# Single substitutions in a minibinder against a cupin type-2 domain-containing protein

The binder covered a surface of its target, a cupin type-2 domain-containing protein, formed mainly by two loop segments that presented aromatic rings, exposed backbone and several charged side chains. All structures and binding effects described here, however plausible, were computed rather than measured.

Target sequence: MNAHLIPLAENAGVPNNPQLPARRYPSALKGQSAAQVRDHLKARDWFGSWTGQIYNFHHYHSHAHEVIVVLRGQAGVILGGAGGPELSVGEGDVLLIPAGVGHCSLHHSADFQIMGAYAAGRSWDICRPEDTDLAWARARIAEVPDWVQEPV

Starting binder sequence: MKKLKISKERRKELDNLPMKYRRGEMTALEAVIALLKHLMKQGYSLEEAMEEAYNYFPNIEEYEEEAKKLE

Modelled complex:
């Protein structure tokens, strides 16, 4: 699968991940049901799936790599903290969001829904830039093993 | 509309409820109701709590009928 790499330096109080760029896979899982997406992700070592929304406040996970698959609808998503790149995402799009990488929804269609999952099913947290010490976050991010397989 | 100042500790408590939903420990309805109750205990009106909970659940209107029972 041809990933679009989005390297993100520390920005706006968000550590991002200096070693691991975010990845976008346009329409990679288009036309699949939620169950098919979950089974596909599990087969590639991405567990702990849930369906829902992208929060509309900027946040990151200090100790887990996340994948987001758009199941339906469309949204605008900003990565990497305030002023970072904005992506338009739609059905079947896949975002790999490494530990530390900020993300936030800016707008979405009424029917927008995603599936999220985590590499190796790692425990995850919610870190907000305004609440989280950067040195602490960087140390936790450095402890996260690389994923075994890309999500698509 | 006024915006109550929420401490870092309180924000951590609020974040836990949507996380429980994502971990499968609560249904979405259970998490929304718990979130609203927590906010109202901090002094939010139901309307204010719904607006804050929107940050976690942008589809909050789907739960409006159950939420009204909290008033």

Helix 1 of the 71-residue binder ran along both target segments, Trp50 to Phe57 and Trp124 to Asp131, while helix 3 and the following loop lay mainly against the first. Each variant was compared with its parent, the best design at that point.

1. Arginine 11 to lysine, applied to the starting binder, yielded a looser predicted binder. In helix 1, Arg11 had formed a salt bridge with target Asp131 and lain against target Arg128 despite their like charges. The variant could not be placed reliably, but the result suggested that positive charge alone was insufficient here.

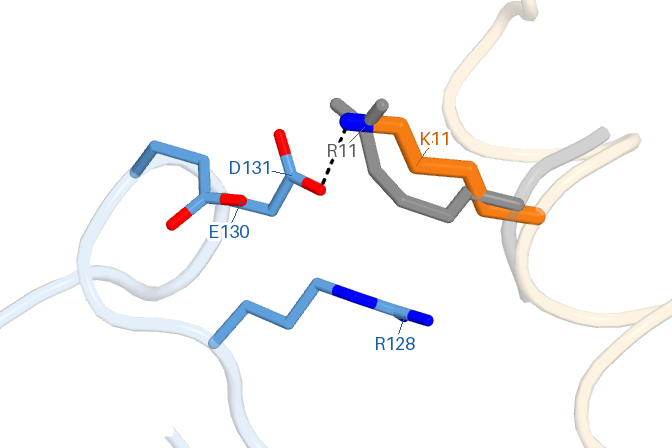
Arginine 11 to lysine near target Arg128, Glu130 and Asp131, with the old side chain gray, the new one orange and target residues blue. Dashes in these pictures mark polar contacts in a single prediction; the discussion ignores those that don't recur across predictions.

2. Arginine 10 to isoleucine was examined, and predicted binding was essentially unaffected. Neither side chain at this helix 1 position made a lasting contact with the target, and the parent was retained.

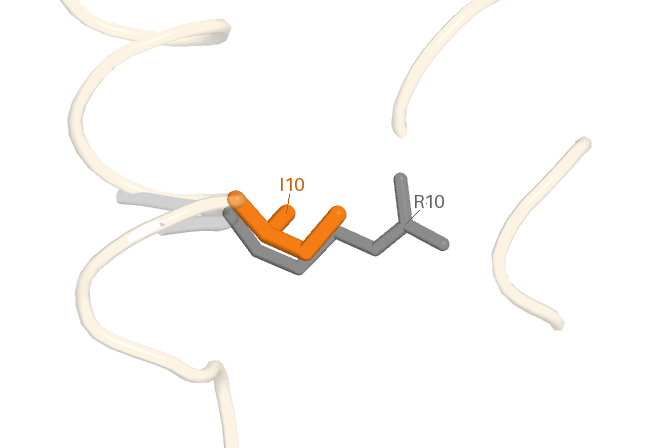
Arginine 10 to isoleucine, with no target residue near enough to be drawn.

3. The arginine 22 to leucine variant was built from the parent and was predicted to be much the weaker binder. From helix 1, Arg22 had rested against target Trp50, Tyr55 and Trp124 and hydrogen-bonded to Tyr55 and the Gln53 backbone. No dependable complex emerged with leucine, which can supply neither those bonds nor the positive charge that aromatic faces attract.

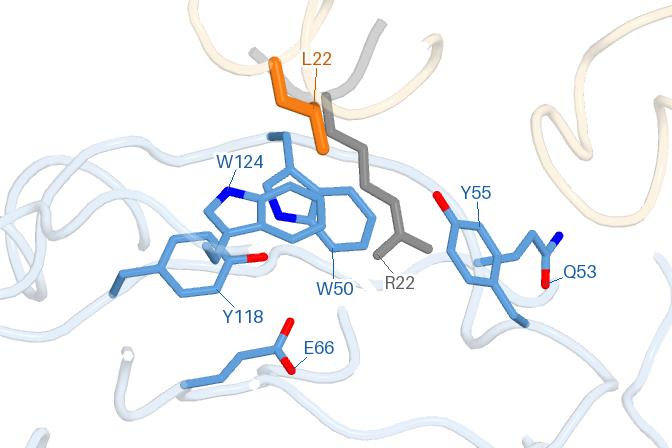
Arginine 22 to leucine among target residues including Trp50, Gln53, Tyr55 and Trp124.

4. For proline 18 to tyrosine, weaker binding was computed. Pro18, in helix 1, had sat against target Tyr55. The variant's binding geometry was uncertain, so crowding by the larger ring remained an inference.

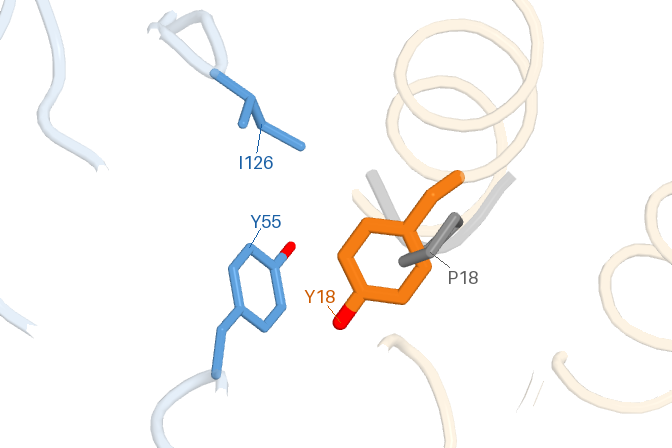
Proline 18 to tyrosine beside target Tyr55 and Ile126.

5. With proline 58 to valine engineered in, the binder became a far looser partner in the model. Pro58, in the loop after helix 3, had fitted against target Gln53 and His108. The valine variant had no well-defined placement; proline's ring may have both supplied the contact surface and held the loop in shape.

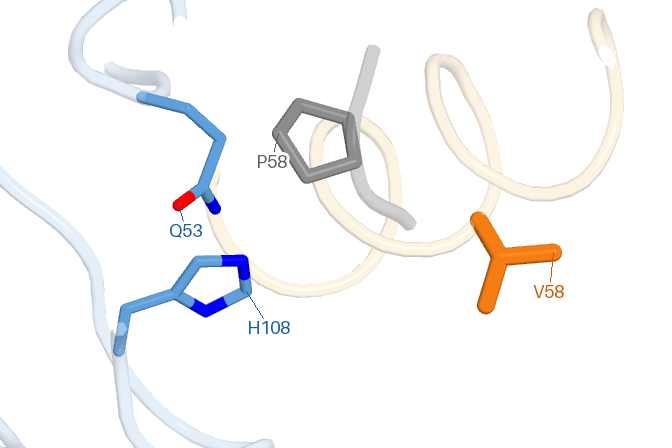
Proline 58 to valine, laid onto the parent's pose, with target Gln53 and His108.

6. For this binder, proline 18 to phenylalanine hindered predicted binding. What replaced the proline's contact with target Tyr55 could not be established. Since phenylalanine and tyrosine fared alike, their shared bulk was a likelier cause than the tyrosine hydroxyl.

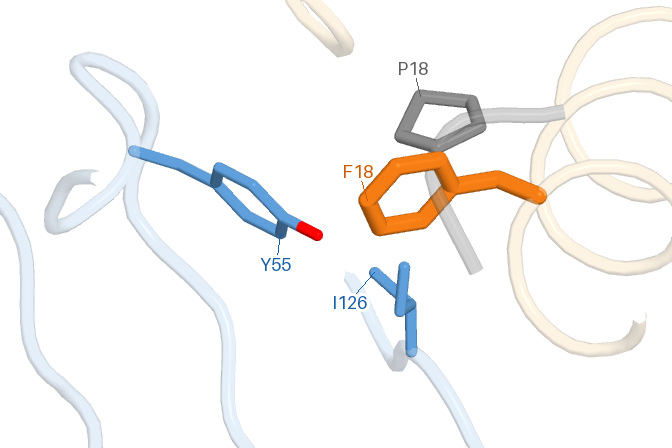
Proline 18 to phenylalanine beside target Tyr55 and Ile126.

7. Arginine 11 to alanine yielded a binder expected to hold the target more loosely. The modelled complex was unreliable, but a methyl group could not reproduce the salt bridge to target Asp131 and would presumably offer little surface to target Arg128.

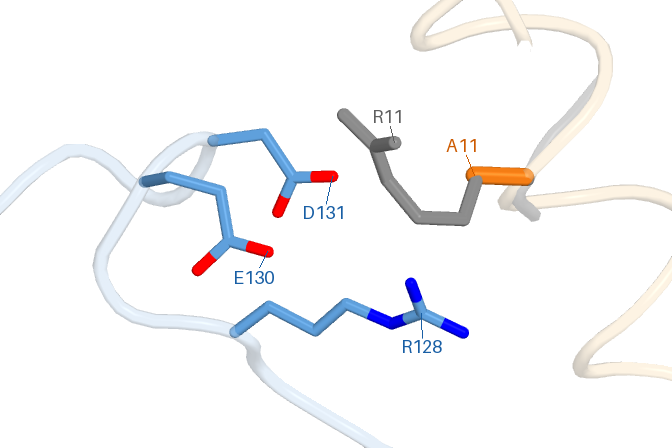
Arginine 11 to alanine near target Arg128, Glu130 and Asp131.

8. When proline 58 to histidine was examined, predicted binding was greatly diminished. The proline's fit against target Gln53 and His108 gave way to an uncertain arrangement. Both a polar ring and a branched hydrocarbon had now fared badly, pointing to a need for proline's particular shape or rigidity.

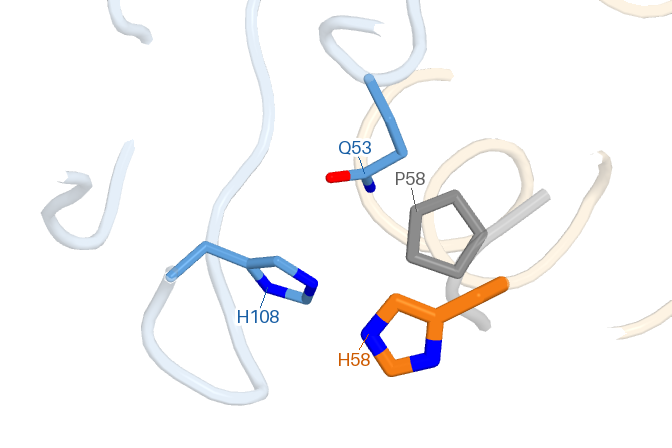
Proline 58 to histidine, laid onto the parent's pose, with target Gln53 and His108.

9. The lysine 8 to glutamate variant was a weaker predicted binder than its parent. Lys8, in helix 1, had touched target Asp131 and hydrogen-bonded to its backbone. Although the new contacts were unresolved, glutamate would probably forfeit that bond and be repelled by the aspartate.

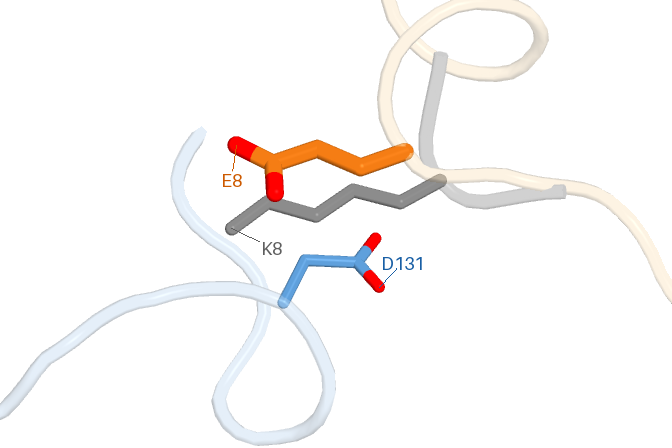
Lysine 8 to glutamate beside target Asp131.

10. For proline 18 to serine, much tighter binding was computed. Serine kept the contact with target Tyr55 and added a hydrogen bond to it. Elsewhere, binder Asn59 came to rest against target Gln53, while binder Asn55 lost its packing against target Asn56. A small hydroxyl-bearing side chain apparently suited this space, and removing a proline may also have relaxed the helix. This variant became the parent.

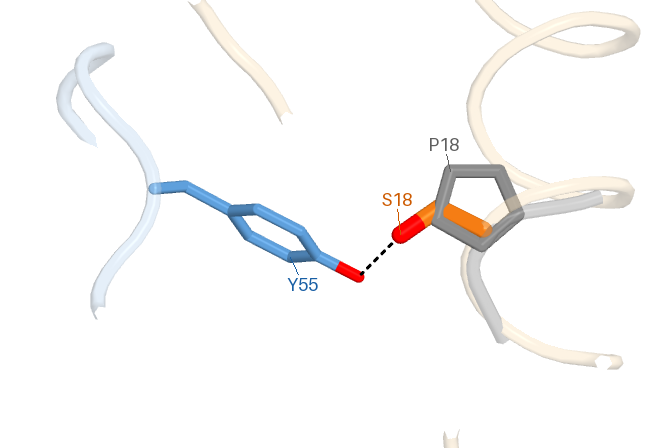
Proline 18 to serine beside target Tyr55.

11. With arginine 11 to tyrosine engineered into the new parent, the binder remained about as tight a predicted partner. Tyrosine still lay against target Arg128, without the like-charge pairing or the salt bridge to Asp131. Hydrogen bonds from binder Lys8 and Arg23 to the target backbone also disappeared. A flat, neutral ring against Arg128 may have offset these losses. Arg11 was retained.

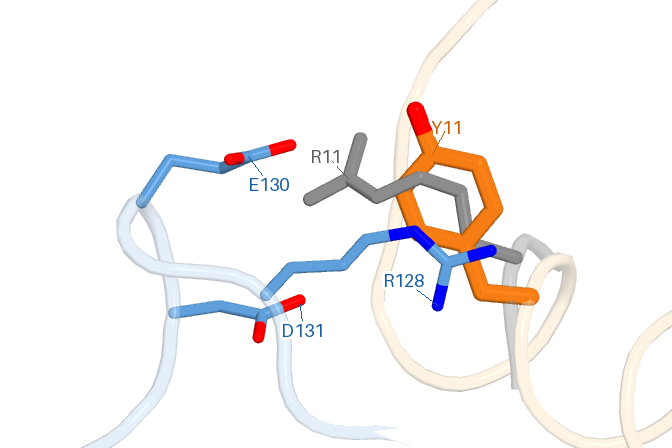
Arginine 11 to tyrosine near target Arg128, Glu130 and Asp131.

12. For this binder, serine 18 to lysine severely hindered predicted binding. Serine had hydrogen-bonded to target Tyr55, whereas the lysine variant found no convincing position on the target. A long, charged side chain was probably hard to accommodate there.

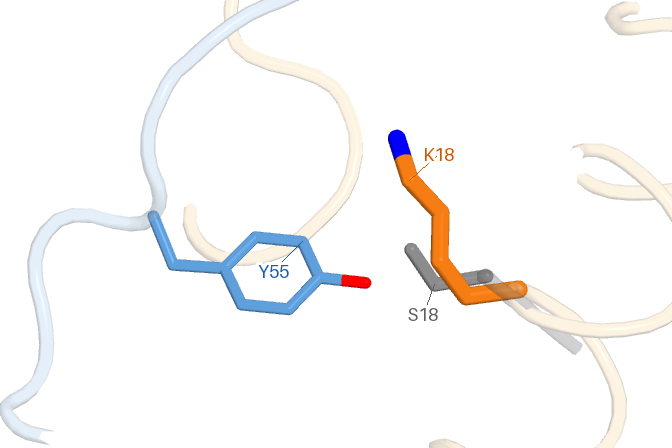
Serine 18 to lysine beside target Tyr55.

13. Arginine 23 to lysine yielded a binder predicted to be roughly equivalent to the parent. At this helix 1 position, arginine had hydrogen-bonded to the backbone of target Trp124, which lysine only grazed. That bond appeared dispensable, but the substitution was not adopted.

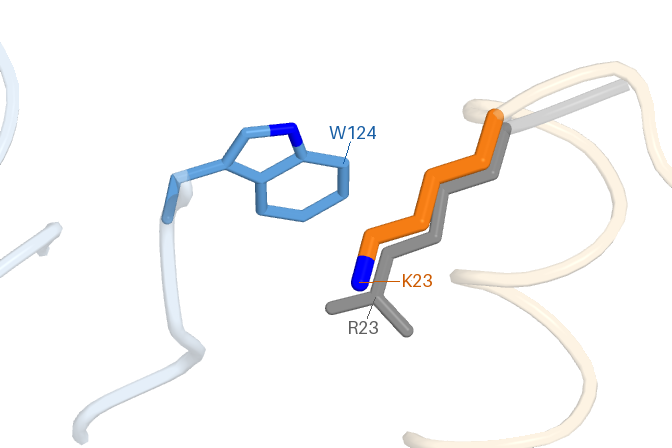
Arginine 23 to lysine beside target Trp124.

14. Glutamate 62 to aspartate was examined, and modelled binding was little affected. Glu62, in helix 4, had only brushed target Ala110, and the shorter aspartate made no persistent contact, consistent with a peripheral position. The parent was kept.

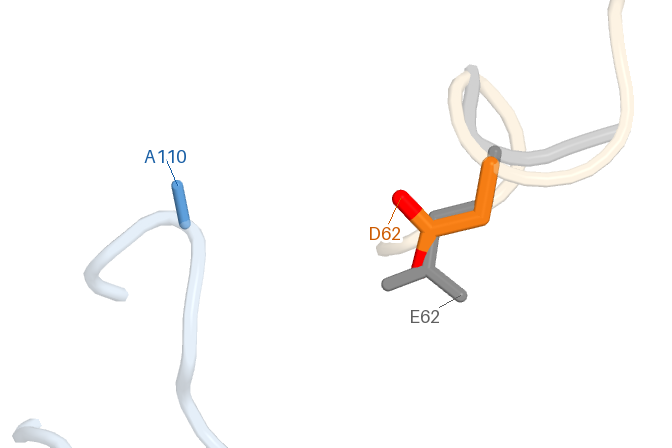
Glutamate 62 to aspartate near target Ala110.

15. The tyrosine 54 to phenylalanine variant was predicted to be neither clearly stronger nor weaker than the parent. Both rings, in helix 3, made only glancing contact with target Asn56 and His108, so the hydroxyl seemed to contribute little. Tyr54 stayed.

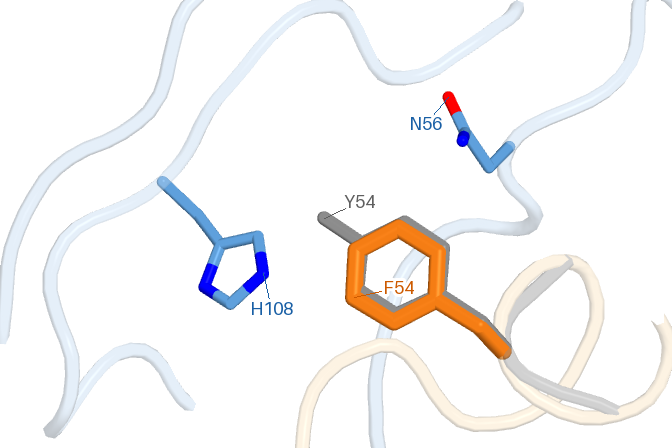
Tyrosine 54 to phenylalanine near target Asn56 and His108.

16. For serine 18 to isoleucine, much weaker binding was computed. Isoleucine touched target Phe57 and Ile126 as well as Tyr55, but gave up the hydrogen bond to Tyr55. Binder Asn55 regained packing against target Asn56 while losing the hydrogen bond between their backbones. The added nonpolar contact apparently could not repay the lost bonds, and the branched side chain may have shifted the interface.

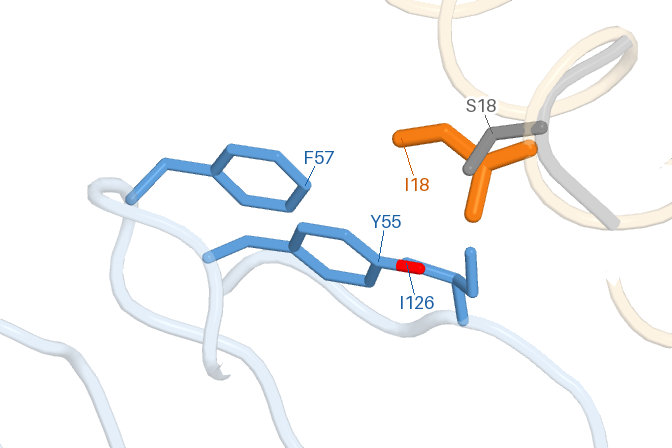
Serine 18 to isoleucine among target Tyr55, Phe57 and Ile126.

17. With tyrosine 21 to isoleucine engineered in, the binder became a far looser predicted partner. Tyr21, in helix 1, had hydrogen-bonded to the backbone of target Thr51, whereas isoleucine made no stable contact. The backbone bond from binder Asn55 to target Asn56 also vanished, as did the contacts of binder Pro58 and Asn59 with target His108 and Gln53, respectively. These distant losses suggested that the aromatic ring helped to seat the binder.

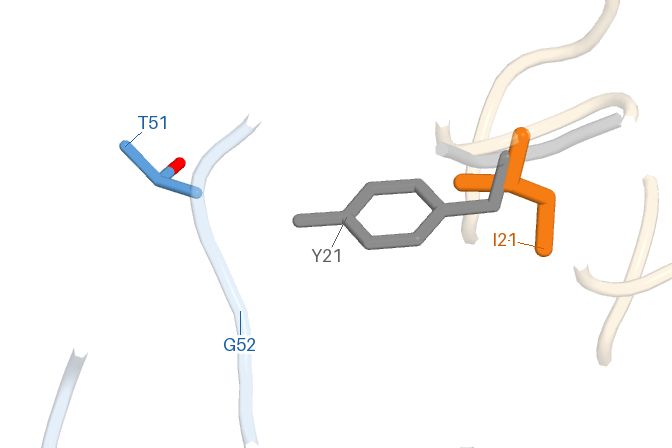
Tyrosine 21 to isoleucine near target Thr51 and Gly52.

18. For this binder, arginine 11 to valine hindered predicted binding. Valine still touched target Arg128 but offered no salt bridge to Asp131. Binder Lys8 lost its bond to the Asp131 backbone and binder Asn59 left target Gln53, although binder Asn55 regained packing against target Asn56. Unlike tyrosine, valine perhaps lacked a broad enough face to compensate.

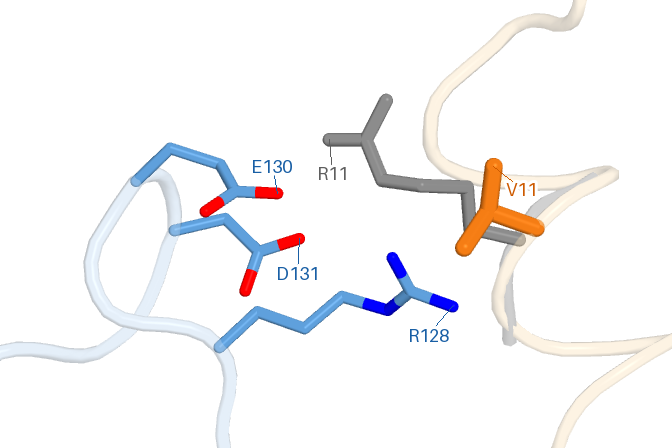
Arginine 11 to valine near target Arg128, Glu130 and Asp131.

19. Tyrosine 21 to phenylalanine, applied to the parent, yielded a tighter predicted binder and was carried forward. Phenylalanine gave up the hydrogen bond to the backbone of target Thr51 and only skimmed that residue, so the contacts did not explain the gain. Together with the isoleucine result, it suggested that the ring mattered and the hydroxyl was unnecessary.

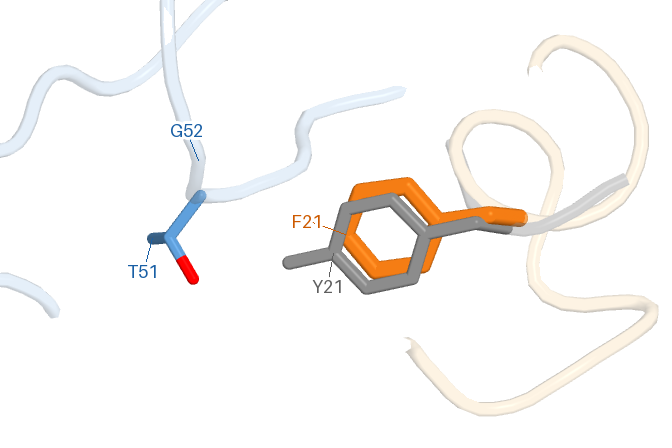
Tyrosine 21 to phenylalanine near target Thr51 and Gly52.

The best design combined proline 18 to serine with tyrosine 21 to phenylalanine. It was predicted to bind far better than the starting design, with a confidently modelled interface.

Final binder sequence: MKKLKISKERRKELDNLSMKFRRGEMTALEAVIALLKHLMKQGYSLEEAMEEAYNYFPNIEEYEEEAKKLE

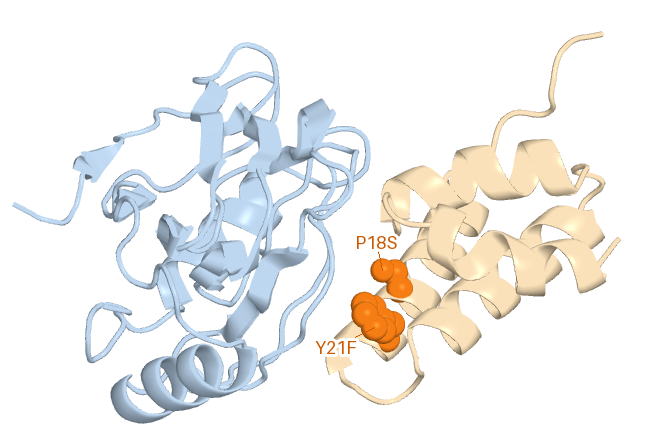
The final complex, with the target pale blue, the binder pale orange and the side chains that differ from the start as orange spheres.

Overall, the predictions favored a binder with Arg22 among target Trp50, Tyr55 and Trp124, a small hydrogen-bonding serine at position 18 against Tyr55, and Pro58 against target Gln53 and His108. Binder position 21 called for an aromatic ring, preferably phenylalanine. Near target Arg128 and Asp131, the models favored lysine over glutamate at position 8 and a large side chain with a flat end, arginine or tyrosine, at position 11. Binder Asp15, Met19, Asn55, Tyr56 and Asn59 also contacted the target but were never varied, while positions 10, 23, 54 and 62 tolerated the one substitution tried at each. The predictions argued against bulky side chains at position 18, aliphatic replacements at 21 or 22, lysine or small nonpolar residues at 11, negative charge at 8, and loss of the proline at 58.